The site on this target, an Smr domain-containing protein from Mycena, posed a problem of mixed chemistry. Greasy leucine and isoleucine side chains lay among polar and charged groups on two helices and their neighbouring loops, and a binder had to cover the former without stranding the latter away from water. All the structures and binding effects described here came from computation rather than experiment.

The target sequence: MCTSAHEAHNLRKKDGEIDVHGLFVPEAIKKVTTALQTAILDGRKDLRVIVGKGLHSKDNRPRLRPEIMKEMERQNIPCHIHASNAGVLILTVPS

The starting design, an 88-residue helical minibinder: QEEEAERLAREILSKMSPQELAALERALKALMLDIFDRLMAIGAKMKGASKRERRALEEERAKLLMELRIYRKMIRLIREEQERREAQ

Predicted structure:
Amino acid sequence: MCTSAHEAHNLRKKDGEIDVHGLFVPEAIKKVTTALQTAILDGRKDLRVIVGKGLHSKDNRPRLRPEIMKEMERQNIPCHIHASNAGVLILTVPS
Amino acid sequence: QEEEAERLAREILSKMSPQELAALERALKALMLDIFDRLMAIGAKMKGASKRERRALEEERAKLLMELRIYRKMIRLIREEQERREAQ
């Protein structure tokens, strides 16, 4: 269900935004890591990550937002929730 | 001066084989990702740094960002040379 929509979204990464909602945590982290590498190569100052409003997910899946934020802290990548959209994370890219 | 260096770089790239250009691009990207890791390490060190330590770390950070800009410029030149060859 999630696969083809995410493939199309990945082709549009040049806008400094990726969408990982609906993905399992390991897959989401891999896509974020790849997007960070692309952002540094392109000279971007930030990266927006759409994690979705899955705060109510009941499929025994870890919630994406807290898990991604935990991983960014481990990697020392500044990360905060978008001020007006809790489904979006803002990552700071050195540039 | 930067225009002269860029012209020289284009001349050098124009003499490279497609395989050499691809290898150079991969090497430049690897260098840029290494710089990224080093920038993150600087960020971690700054969390507990004294004022004196922070100044030294900011100088290192500035040097790394300058190197990153240079490598990004080189990657752009490689892509432009490849596009030039494809238009022929």

The binder initially met the target with its second and third helices. From helix 2, Lys29 and Met32 lay against the target's Leu41, Leu33 against Gln37, Phe36 against Ile40, Leu39 against Pro94 and Met40 against Ile77. From helix 3, Leu68 touched the target's Ile40, while Arg72 hydrogen-bonded to that residue's backbone and rested on Gly43. Each round tested one binder mutation against the baseline, the best design up to that point.

The binder with Ala44 to Val, in helix 2, was predicted to outbind the starting design. Alanine had made no steady contact, whereas valine just reached the target's Arg74 and Gln75. Its two extra methyl groups may have covered a little more surface at the edge of the site. Val44 entered the baseline.

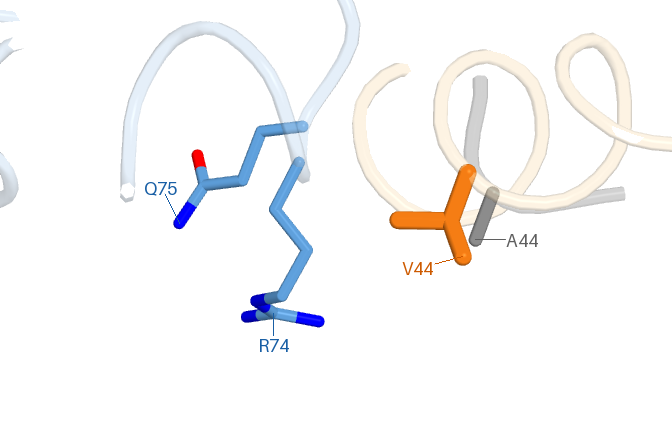
Ala44 to Val near the target's Arg74 and Gln75, with the old binder laid onto the new pose (old side chain gray, new one orange, target residues blue). Throughout, dashed lines are the polar contacts of just the one model drawn; the text goes by what most predictions agree on, which may be fewer bonds.

Introducing Phe36 to Leu, also in helix 2, brought a decline in predicted binding. The ring had lain across the target's Thr33, Leu36, Gln37 and Ile40. Leucine kept the last three and added Pro94 but lost Thr33. Its shape perhaps fitted this helical face less closely, and Phe36 stayed.

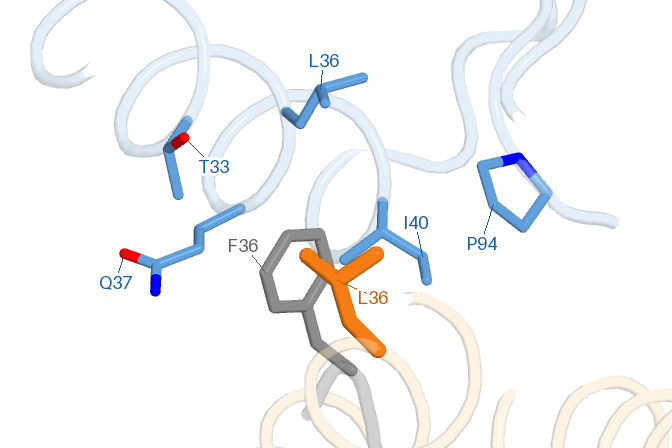
Phe36 to Leu beside the target's Thr33, Leu36, Gln37, Ile40 and Pro94.

With Arg72 to His, in helix 3, the modelled complex seemed far more loosely bound. Arginine had rested on the target's Gly43, just past the end of a helix, but the variant could not be docked reliably. Helix ends expose backbone carbonyls that suit a long, positively charged hydrogen-bond donor, and histidine is shorter and mostly neutral. The mutation was dropped.

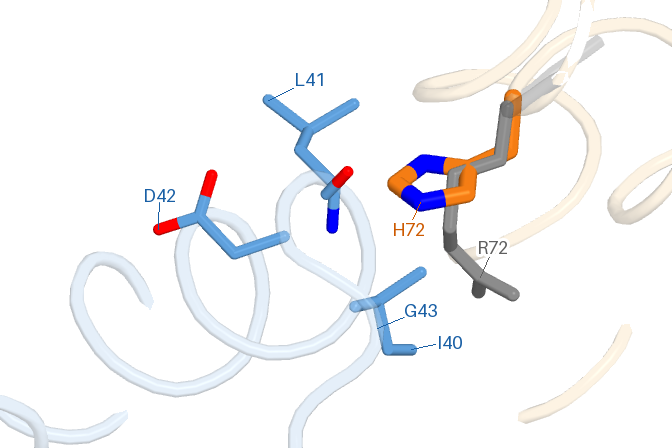
Arg72 to His, laid onto the baseline pose, with the target's Ile40, Leu41, Asp42 and Gly43.

The Gly43 to Thr variant, altered in the binder's helix 2, was predicted to bind much worse. This glycine had grazed the target's Gln75 and Asn76, and with threonine no convincing complex emerged. A branched side chain probably had no room where the two chains came so close, so glycine remained.

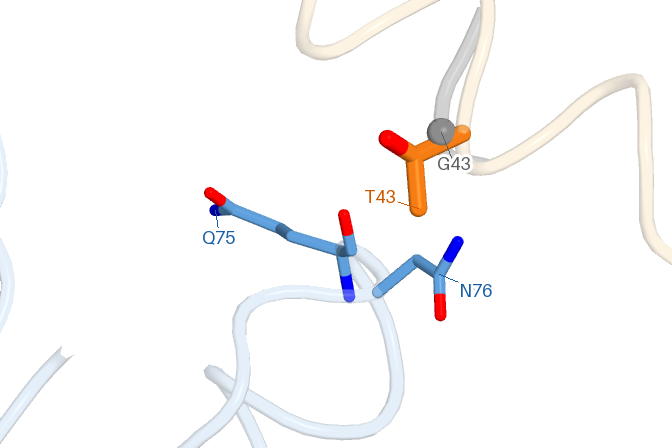
The binder's Gly43 to Thr, laid onto the baseline pose, with the target's Gln75 and Asn76.

The computed verdict on Arg72 to Met was a large loss. In place of arginine's contact with the target's Gly43 there was no dependable binding arrangement at all. Methionine is long and flexible but has neither a charge nor a side-chain donor, suggesting that reach alone was insufficient. The baseline stood.

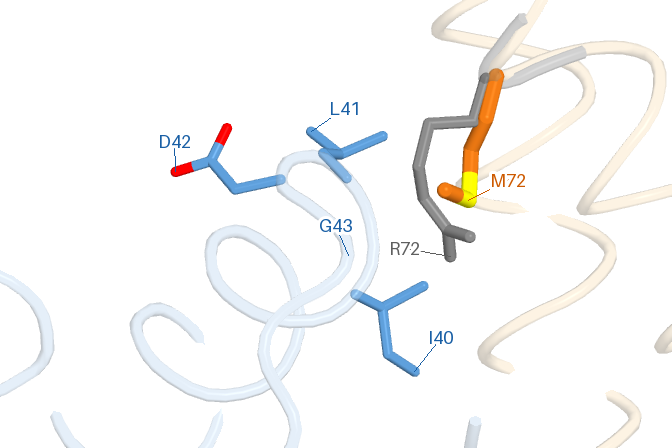
Arg72 to Met, laid onto the baseline pose, with the target's Ile40, Leu41, Asp42 and Gly43.

Arg72 to Ser seemed to diminish predicted affinity sharply. Again the binder had no well-defined position on the target. Serine can donate a hydrogen bond, but it was probably too short to span the gap to the target's Gly43 and the backbone beside it. Arginine was retained.

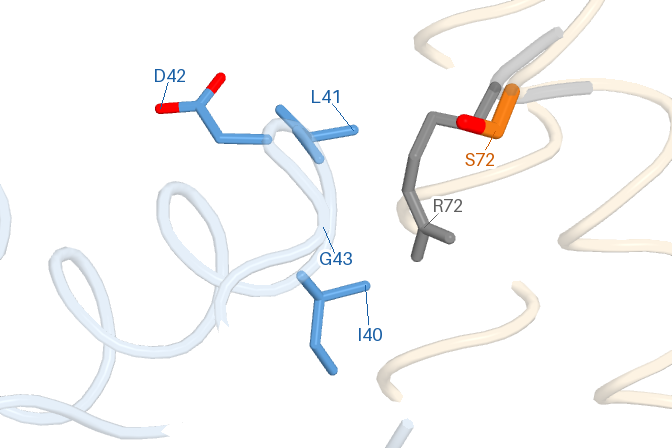
Arg72 to Ser, laid onto the baseline pose, with the target's Ile40, Leu41, Asp42 and Gly43.

The binder with Arg69 to Gln, in helix 3, roughly matched the baseline in predicted binding. Both side chains only brushed Ser95, the target's last residue, so this arginine's charge apparently mattered little. The mutation was not carried forward.

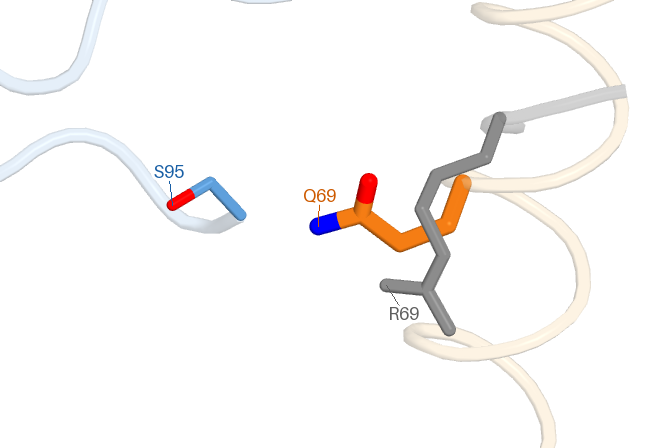
Arg69 to Gln beside the target's Ser95.

Introducing Glu86 to Ala produced no real shift in computed binding. Near the far end of helix 3, neither residue made lasting contact with the target, so there was presumably little to gain or lose. Glu86 stayed.

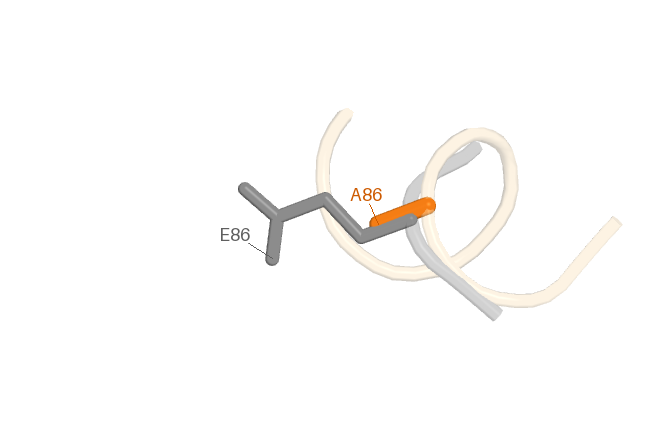
Glu86 to Ala, with the old binder laid onto the new pose and no target residue close enough to draw.

With Arg72 to Pro, the predicted complex looked much weaker. The binder could not be placed with any certainty, leaving no counterpart to arginine's contact with the target's Gly43. Proline lacks arginine's reach and charge, like serine, and may also have distorted helix 3. It was discarded.

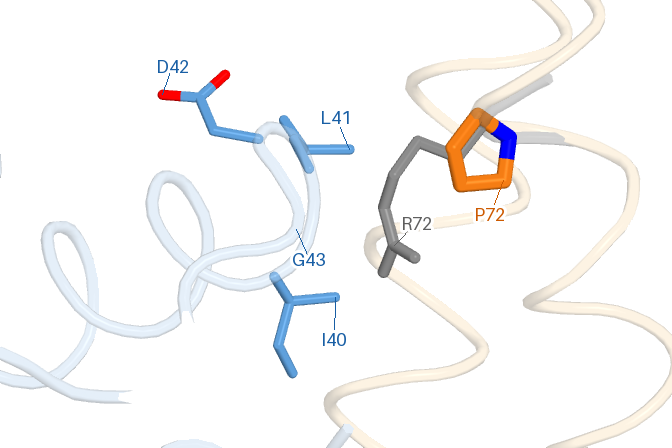
Arg72 to Pro, laid onto the baseline pose, with the target's Ile40, Leu41, Asp42 and Gly43.

The Leu65 to Gln variant, changed in helix 3, bound worse in the model. Leucine had nestled against the target's Pro94 and Ser95, while glutamine kept only a faint touch on Ser95. A polar amide was probably a poorer partner for the nonpolar proline ring. The binder's Phe36 picked up contact with Pro94, apparently without making up the difference, and Leu65 was kept.

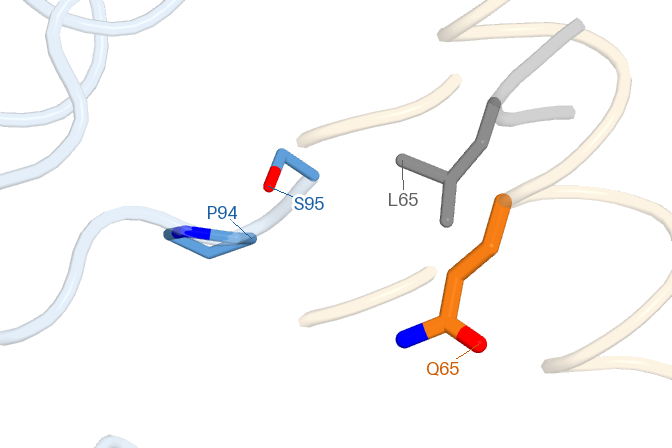
Leu65 to Gln beside the target's Pro94 and Ser95.

The prediction for Val44 to Arg was essentially no change. Where valine had skimmed the target's Arg74 and Gln75, arginine pressed against both and hydrogen-bonded to Gln75. It also brought its positive charge close to that of Arg74, and repulsion may have cancelled the benefit. Val44 remained.

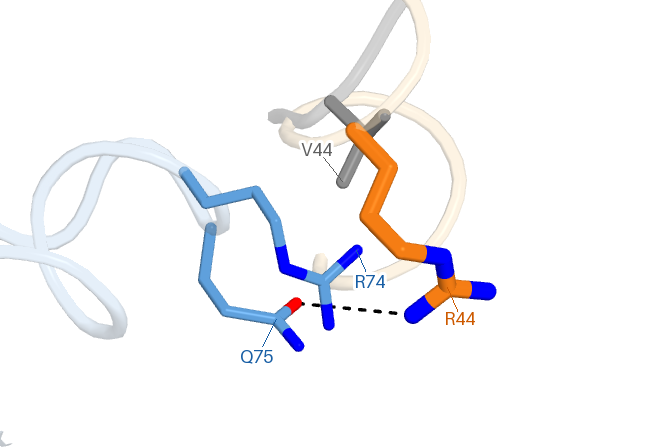
Val44 to Arg beside the target's Arg74 and Gln75.

Lys47 to Arg, in helix 2, seemed to leave modelled affinity intact. Lysine had leaned on the target's Asn76, and arginine leaned on Arg74 instead. This looked like an even trade between two long, positive side chains, and the baseline was unchanged.

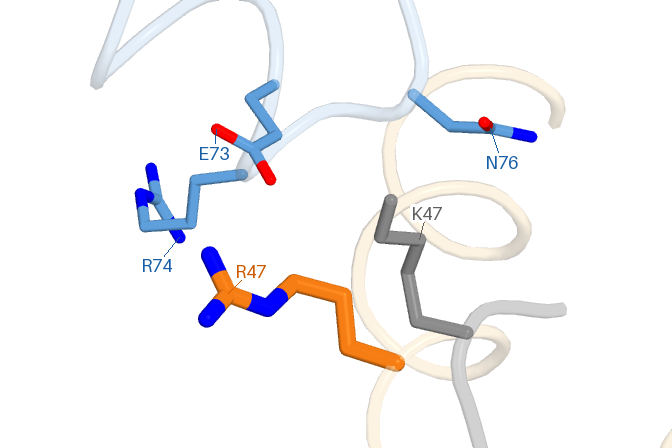
Lys47 to Arg near the target's Glu73, Arg74 and Asn76.

The binder with Lys29 to Arg, in helix 2, was predicted to outbind the baseline. Lysine had by then been only glancing off the target's Leu41, and arginine made no steady contact, so the local picture did not explain the gain. Elsewhere, the binder's Val44 settled against the target's Gln75 and Lys47 against Glu73, while Met40 loosened from Ile77, hinting at a small repositioning. Arg29 joined Val44 in the baseline.

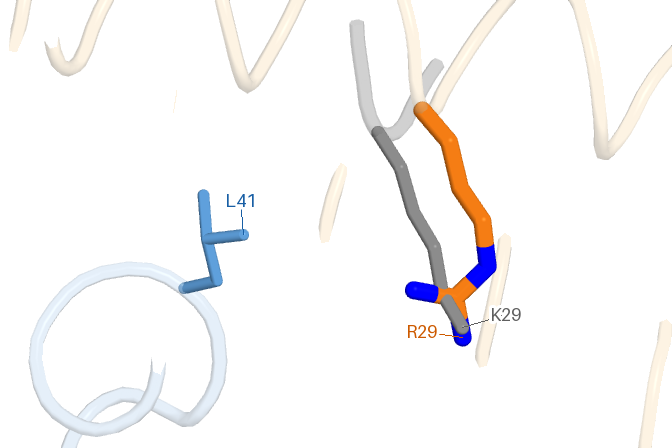
Lys29 to Arg near the target's Leu41.

Introducing Met40 to Ile, in helix 2, left predicted binding about where it was. Methionine had lightly touched the target's Ile40, Gln75 and Ile77, and isoleucine sat more firmly on the last two. The binder's Lys47 gained a hydrogen bond to the backbone of the target's Glu73, but Val44 lost its packing with Gln75, as did Arg72 with Asp42. These changes may have balanced, and Met40 stayed.

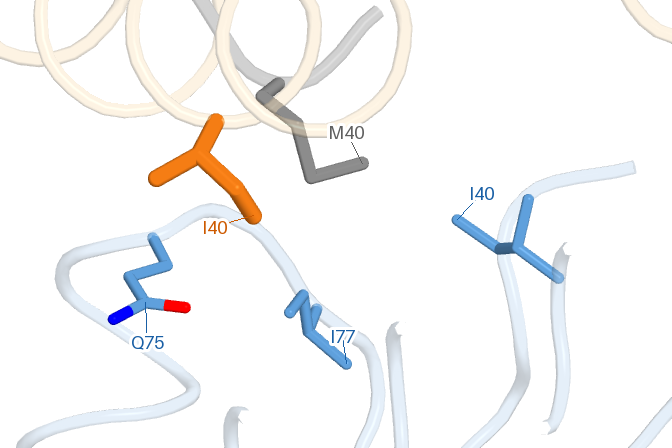
The binder's Met40 to Ile beside the target's Ile40, Gln75 and Ile77.

With Phe36 to Ile, the modelled complex seemed far more tightly bound. Phenylalanine had covered the target's Leu36, Gln37 and Ile40, whereas isoleucine covered Gln37, Ile40 and Leu41. The binder's Met40 took over the target's Leu36, and Arg72 gained a hydrogen bond to the backbone of Leu41. Packing was lost between the binder's Leu33, Val44 and Lys47 and the target's Gln37, Gln75 and Glu73, respectively.

Leucine, which has the same atoms as isoleucine, had fared worse here, albeit before Arg29 was present. Smaller size alone was therefore an unlikely explanation. Branching next to the backbone may instead have let the binder seat better around the target's Ile40 and Leu41. Ile36 was adopted.

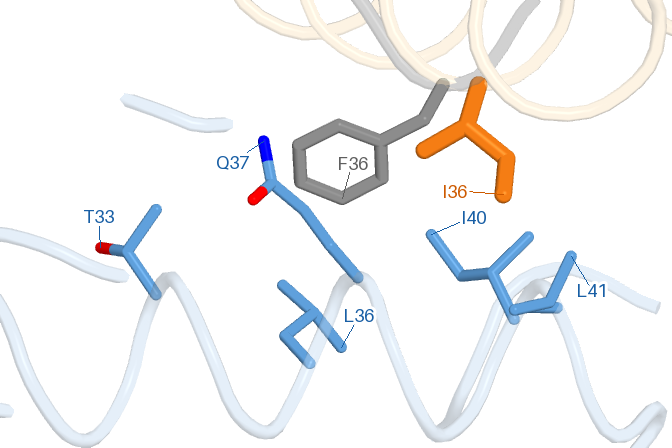
Phe36 to Ile beside the target's Thr33, Leu36, Gln37, Ile40 and Leu41.

The Leu68 to His variant, altered in helix 3, was expected to bind far worse. Leucine had made only slight contact with the target's Ile40, yet histidine left no trustworthy model of the complex. So light a contact did not account for the loss, though a rigid, polar ring may have disrupted the nonpolar packing nearby. Leu68 was retained.

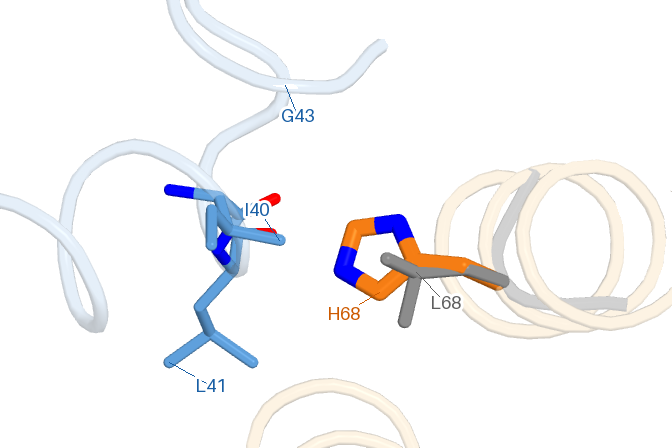
Leu68 to His, laid onto the baseline pose, with the target's Ile40, Leu41 and Gly43.

The best design overall thus carried Lys29 to Arg, Phe36 to Ile and Ala44 to Val. It was predicted to bind far better than the starting design, through a confidently modelled interface.

Its sequence: QEEEAERLAREILSKMSPQELAALERALRALMLDIIDRLMAIGVKMKGASKRERRALEEERAKLLMELRIYRKMIRLIREEQERREAQ

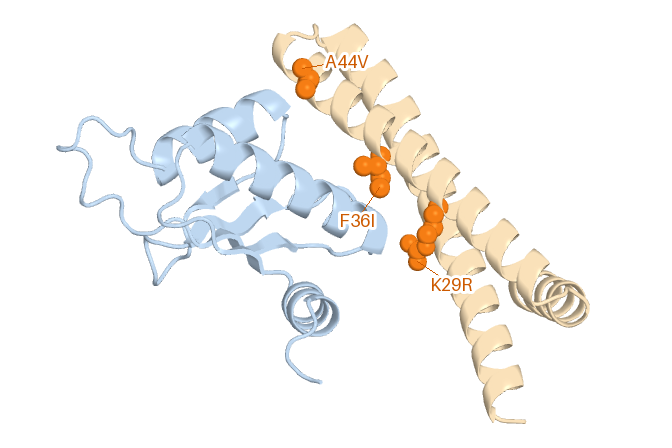
The whole final complex, with the target pale blue, the binder pale orange and the side chains that differ from the start as orange spheres.

For this target, the predictions favored nonpolar cover over the helical face formed by its Leu36, Gln37, Ile40 and Leu41. The binder supplied this with Met32, Ile36 and Met40, and shape appeared to matter at position 36, where isoleucine did best. They also favored arginine at binder position 72, which hydrogen-bonded to the backbone of the target's Ile40 and Leu41 and lay against Asp42 and Gly43. Histidine, methionine, serine and proline were all poor substitutes.

Around that centre, the models preferred leucine at binder position 65, against the target's Pro94 and Ser95, leucine at 68 and glycine at 43. They disfavored polar replacements for those leucines and added bulk at that glycine. Valine at 44 and arginine at 29 helped for less clear reasons, while binder positions 40, 47, 69 and 86 tolerated the substitutions tried. At the rim, an extra hydrogen bond brought no predicted advantage when it came with a positive charge beside the target's Arg74.